Designing a minibinder against the cytochrome b6-f iron-sulfur subunit

The target is a Reichenbachiella protein annotated as the iron-sulfur subunit of the cytochrome b6-f complex, and the sequence used may be one domain of it.

Target sequence: MVCLGAIAGGSVLSSCAKVYYAQYSVENNSIKIAKSEFEERSAVVVKDDRLPAPIYLLKEDESYSAVLMLCTHKECEVAPFGQELHCPCHGSEFTNKGKVLTGPAEEDLKKFKVTTNDTFIFIA

Starting minibinder, 64 residues: PPDYDENDPEFRRFLAAQFGEGGPYAEQFREYAERYGRDQAYRAAYRIFRRYLARRRARRRRAQ

Predicted starting complex, target first:
């Protein structure tokens, strides 16, 4: 969609790929996120102080993947960049589903179990 | 040392299409560049570009 139309109004609109931090709750030691968070985007970030890094939650069709945004080389926080997650510390690269692409990291990002019902996504 | 040529016309087209203004990752590029420096952002984009070229080359070999 055109994200540039409102710039003329004196405000700079971010591109459509801006990082979105999801609203969530905790239920039975699982992170609970409404499926409605994906109505305008395919990925959200869950930031919870009990975790060493945020969770990257990606929707592809009707399935979800959740990975810890903590680089497996030296535990720097990875950042979304293109359709990848990049570690800025030493240049490790991962798919947006956490599979390692380029070292020095040699292991995939930590994956979480994802379950859903009609309304909610649960990350454990 | 960085392994990219910012004057490579194909890279510049790729960069503009994916990470330039109006592209799908323009905001991610801006935020990454603000946090880690523009050289780091170009280097990250160039690595993605190289993988794109490698995947395209592999697809062409399988099609032959």
């Amino acid at each position: 969609m055109v994200c540039l139309g409102a710039i003329a109004g004196g405000s700079v609109l971010s591109s459509c790929a801006k990082v979105y931090y999801a609203q969530y709750s905790v239920e039975n030691n699982s992170i609970k996120i409404a499926k409605s968070e994906f109505e305008e985007r395919s990925a959200v970030v869950v930031k919870d102080d009990r975790l060493p890094a945020p969770i990257y939650l990606l929707k592809e069709d009707e399935s979800y993947s959740a990975v810890l945004m903590l680089c497996t080389h030296k535990e720097c926080e990875v950042a979304p960049f293109g359709q990848e997650l990049h570690c800025p510390c030493h240049g490790s690269e991962f798919t947006n589903k956490g599979k390692v692409l380029t070292g020095p990291a040699e292991e995939d990002l930590k994956k979480f179990k994802v379950t859903t019902n009609d309304t909610f996504i649960f990350i454990a | 040392p960085p392994d990219y040529d910012e004057n490579d016309p194909e890279f510049r087209r790729f960069l503009a299409a994916q990470f330039g203004e109006g592209g799908p990752y323009a905001e991610q590029f801006r935020e990454y560049a603000e946090r880690y420096g523009r050289d780091q952002a170009y280097r990250a984009a160039y690595r993605i570009f190289r993988r794109y070229l490698a995947r395209r080359r592999a697809r062409r070999r399988r099609a032959q």

The site lies mainly on the target's strands and loops from A79 to E93, with L101, T102 and the region around K18 at its margins. All structures and effects here come from computation, and none from experiment. The starting design cannot be placed on the target with confidence. Each trial mutates the binder and is compared with the working design, meaning the best one so far.

Trial 1. I48V leaves predicted binding essentially unchanged. The mutation shortens a hydrophobic side chain in the binder's third helix, and neither version settles into a reliable position on the target.

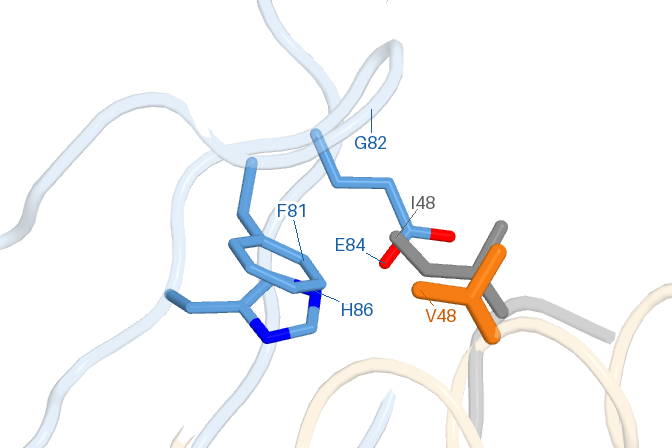
Binder mutation I48V near target F81, G82, E84 and H86, with the old side chain gray, the new one orange and target residues blue. The close-ups each come from a single predicted structure, whose polar contacts are dashed; the discussion ignores those that don't recur across predictions.

Trial 2. A44I scores about level with the working design. It adds branched, nonpolar bulk to the third helix, but the binder's placement stays uncertain.

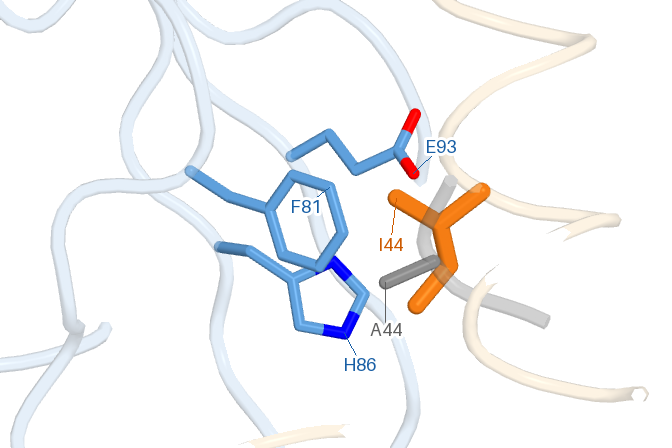
A44I near target F81, H86 and E93.

Trial 3. A45G makes no appreciable difference to predicted binding. Glycine removes a methyl group and generally loosens a helix, but without a dependable model of the complex there are no contacts to compare.

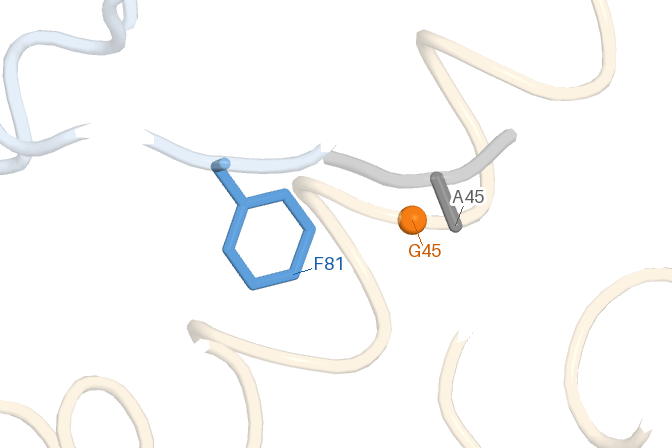
A45G near target F81.

Trial 4. I48A is neither a better nor a poorer predicted binder. Trimming this side chain further than valine leaves the docking just as unresolved.

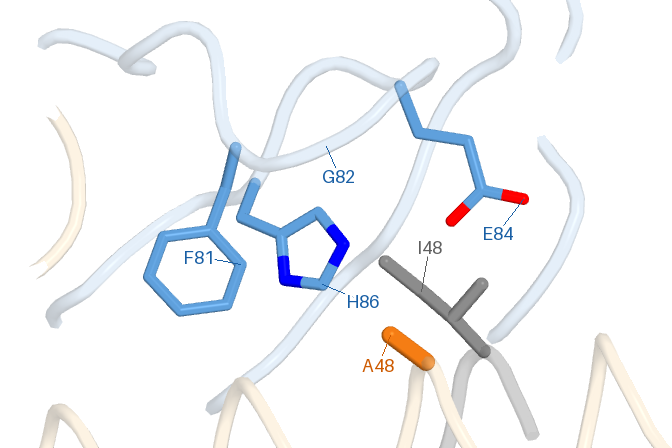
I48A near target F81, G82, E84 and H86.

Trial 5. Q40M scores about the same as the working design. The methionine, in the third helix, rests against target P88. This nonpolar pairing brings no clear gain, so it is not kept.

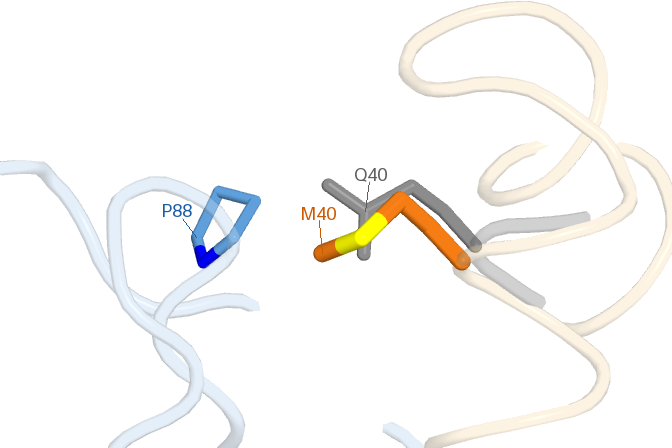
Q40M beside target P88.

Trial 6. E27D has little effect on predicted binding. The shorter acid, in the second helix, only grazes target S14, S15 and K18. The starting sequence remains the working design.

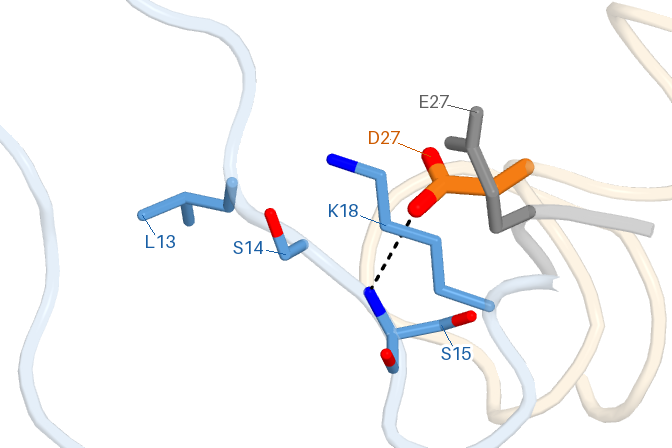
E27D near target L13, S14, S15 and K18.

Trial 7. Y32M is predicted to bind more tightly. The previously unsettled binder now has a defined position, with M32 in the second helix lying against target F81 and H86. A flexible, nonpolar chain probably fits against these rings more easily than a rigid tyrosine. The mutation enters the working design.

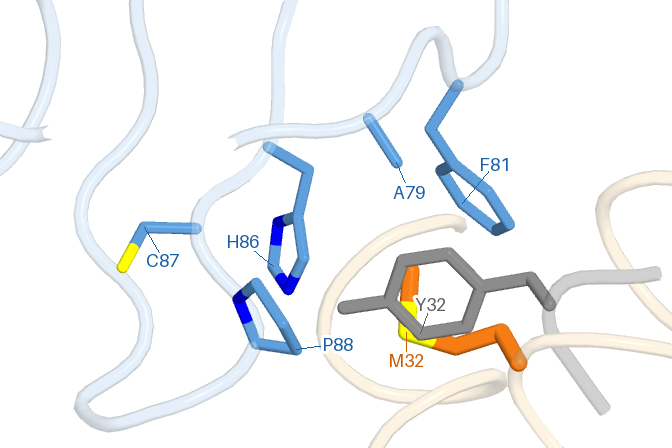
Y32M among target A79, F81, H86, C87 and P88.

Trial 8. Y25Q is predicted to weaken binding sharply. Y25, in a binder loop, covers target G82 and hydrogen-bonds to Q83, and with glutamine the complex is no longer reliably modelled. Glutamine can also form hydrogen bonds, which suggests that the flat ring is what is missed.

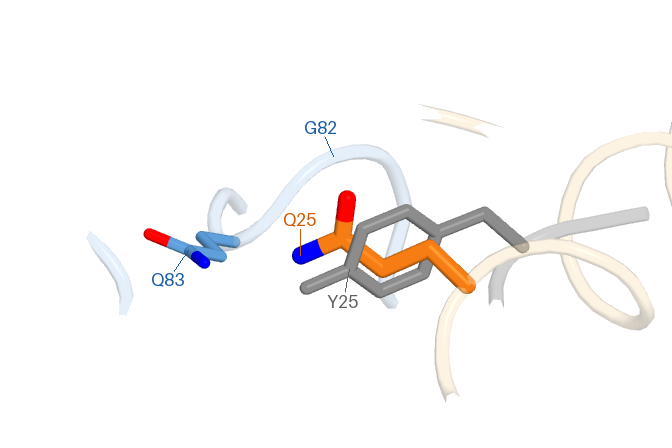
Y25Q beside target G82 and Q83.

Trial 9. F19M is a much poorer predicted binder. F19, in the first helix, sits against target F81 and G82, while methionine leaves the binder's placement in doubt. Hydrophobicity alone seems insufficient here, perhaps because a broad aromatic face better covers F81 and the adjoining glycine.

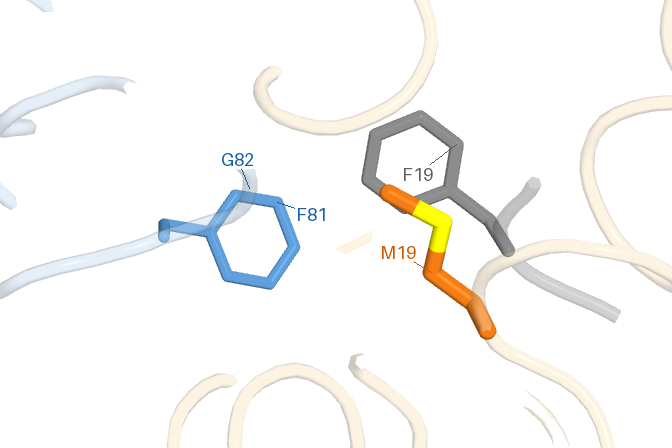
F19M beside target F81 and G82.

Trial 10. Y25T scores below the working design. Tyrosine's contacts with target G82 and Q83 again give way to an uncertain complex. Threonine keeps a hydroxyl but probably lacks the reach and surface of the ring.

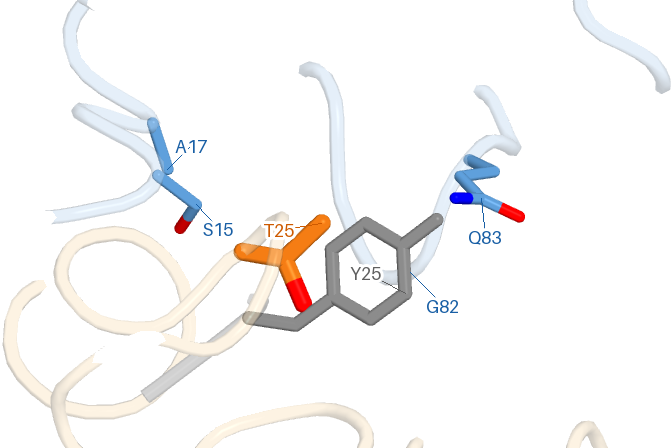
Y25T near target S15, A17, G82 and Q83.

Trial 11. I48Q is predicted to stabilize the complex. Glutamine keeps isoleucine's contacts with target F81 and E84 and adds a hydrogen bond to the F81 backbone. Satisfying a backbone group, which none of the nonpolar side chains tried here could do, is a likely source of the gain. Although binder Y25 loses its hydrogen bond to target Q83 and binder Q28 leaves target A17, the mutation is carried forward.

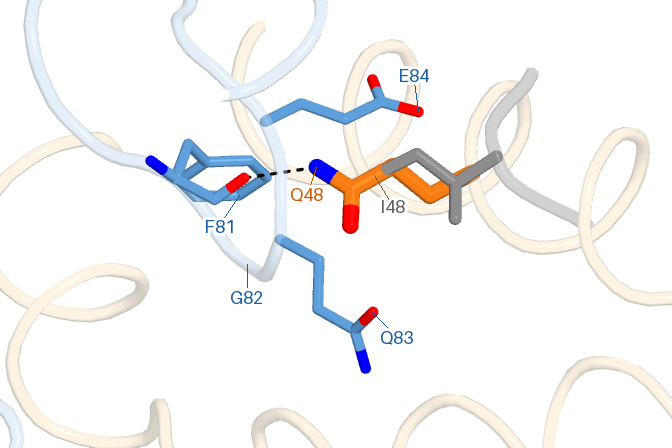
I48Q beside target F81, G82, Q83 and E84.

Trial 12. D39E leaves predicted binding where it was. Neither acid makes lasting contact with the target from this spot in the third helix, so the aspartate stays.

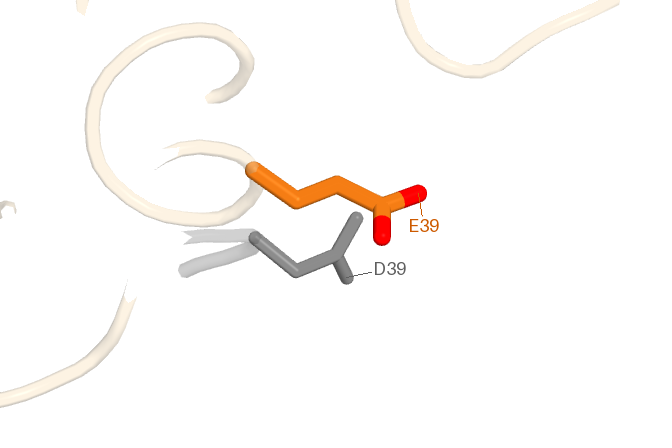
D39E, with no target residue close enough to draw.

Trial 13. Y25V is predicted to bind more weakly. Tyrosine touches both target G82 and Q83, whereas valine reaches only G82, and a new contact between binder A45 and target F81 does not compensate. Since polar and nonpolar replacements alike fall short, the ring's size and shape seem to matter.

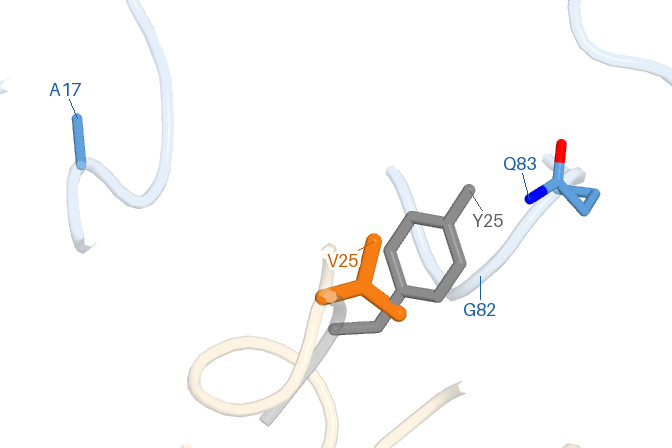
Y25V near target A17, G82 and Q83.

Trial 14. R47H is a better predicted binder. This third-helix residue stays against target E93, exchanging a salt bridge for a hydrogen bond, while binder Q48 stops leaning on target F81. The contacts do not readily explain the gain, though compact histidine may cost less to hold in place than arginine. H47 joins the working design.

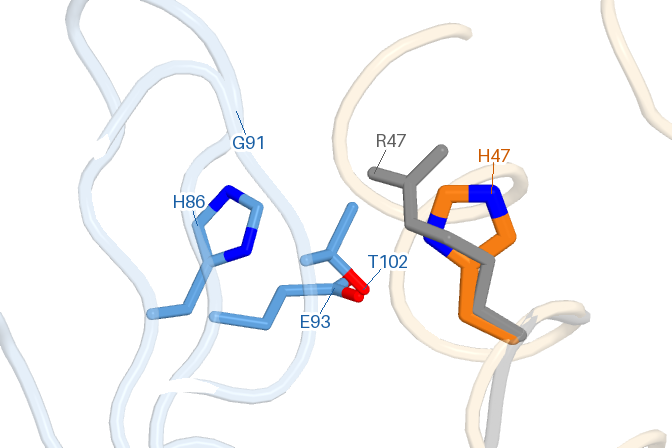
R47H near target H86, G91, E93 and T102.

Trial 15. Q40W is predicted to destabilize the complex. Glutamine hydrogen-bonds to target H86 and the P88 backbone. Tryptophan presses against both residues without those bonds, and binder M32 loses contact with H86. Its bulk may disturb the neighbouring fit.

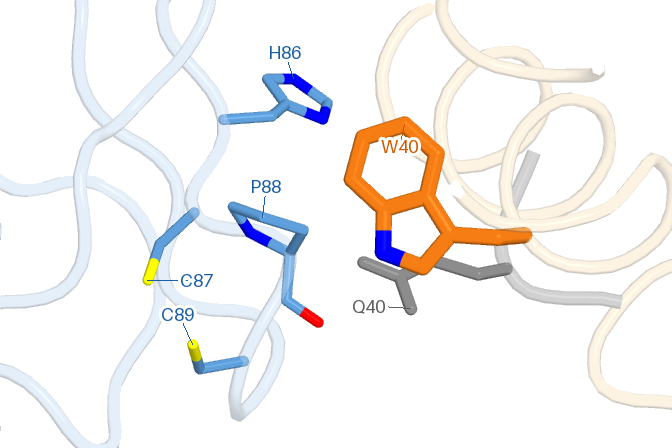
Q40W beside target H86, C87, P88 and C89.

Trial 16. Y36I is predicted to strengthen binding. Both side chains meet target P88 from the second helix, but with isoleucine, binder R35 reaches the proline too. A compact hydrophobic group may seat the helix better on that nonpolar ring. The gain comes even though binder Q28 stops resting on target F81 and binder Q40 loses its hydrogen bonds to H86 and P88. I36 is kept.

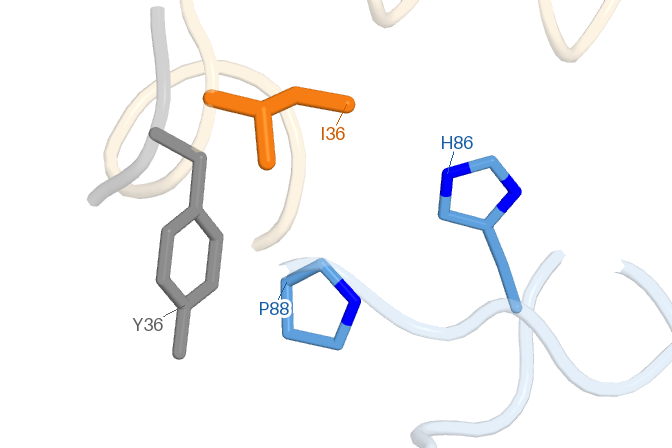
Y36I beside target H86 and P88.

Trial 17. E6Y scores roughly even with the working design. Neither side chain consistently reaches the target from this binder loop, and the mutation is dropped.

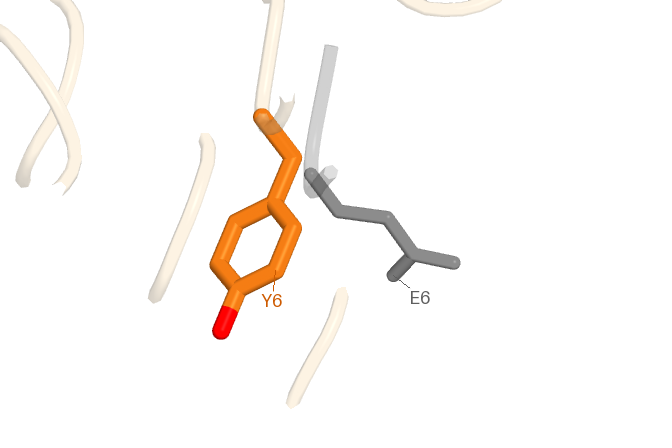
E6Y, with no target residue close enough to draw.

Trial 18. I36N is a poorer predicted binder. Asparagine only brushes target P88, and binder R35 loses it as well. Binder Q28 regains target F81 and binder Q40 recovers its bond to the P88 backbone, but this is not enough. Nonpolar cover for the proline appears to count for more.

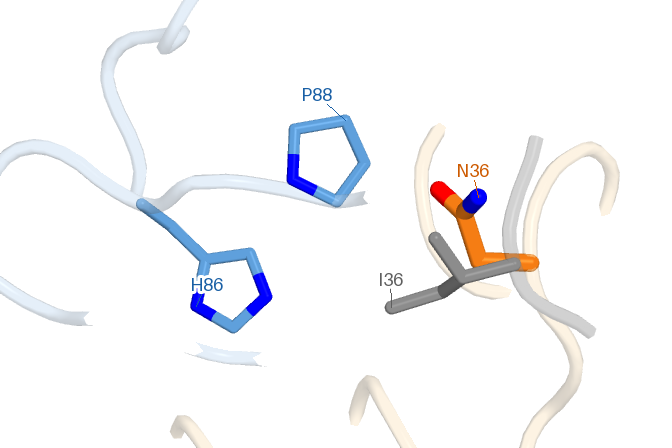
I36N beside target H86 and P88.

The best design combines Y32M+Y36I+R47H+I48Q. It scores far above the start, and its interface is confidently predicted.

Final sequence: PPDYDENDPEFRRFLAAQFGEGGPYAEQFREMAERIGRDQAYRAAYHQFRRYLARRRARRRRAQ

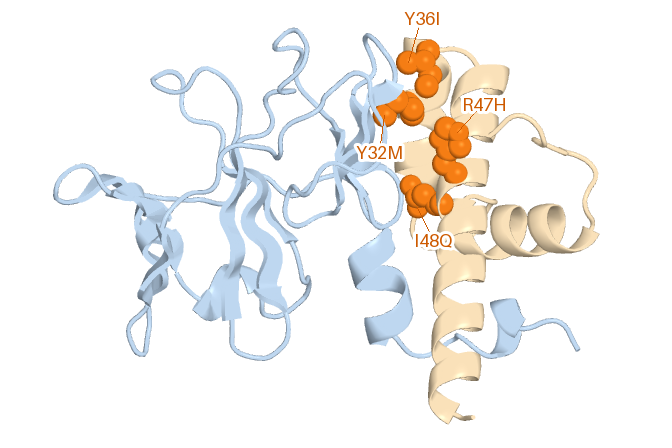
The final complex, with the target pale blue, the binder pale orange and the side chains that differ from the start as orange spheres.

The predictions favor a binder that surrounds target F81 and G82 with mostly nonpolar side chains. Binder F19 and Y25 do best as aromatics, while flexible M32 bridges target F81 and H86. Binder F29 and A44 also touch F81, and Q28 hydrogen-bonds to the F81 and G82 backbone. At target P88, the preference is for a compact hydrophobe such as binder I36, with R35 alongside.

On the polar side, the predictions favor glutamine at binder position 48, bonding to the backbone of target F81 and Q83, and histidine at 47, bonding to target E93. Binder R51 forms salt bridges with target E84 and E93, touches L101 and hydrogen-bonds to T102, though no trial tests its contribution.

The changes to avoid, by these predictions, are replacing the rings at binder positions 19 and 25 with the non-aromatic residues tried, putting tryptophan at 40, and placing a small polar residue at 36. Positions 6 and 39, away from the target, appear to offer little.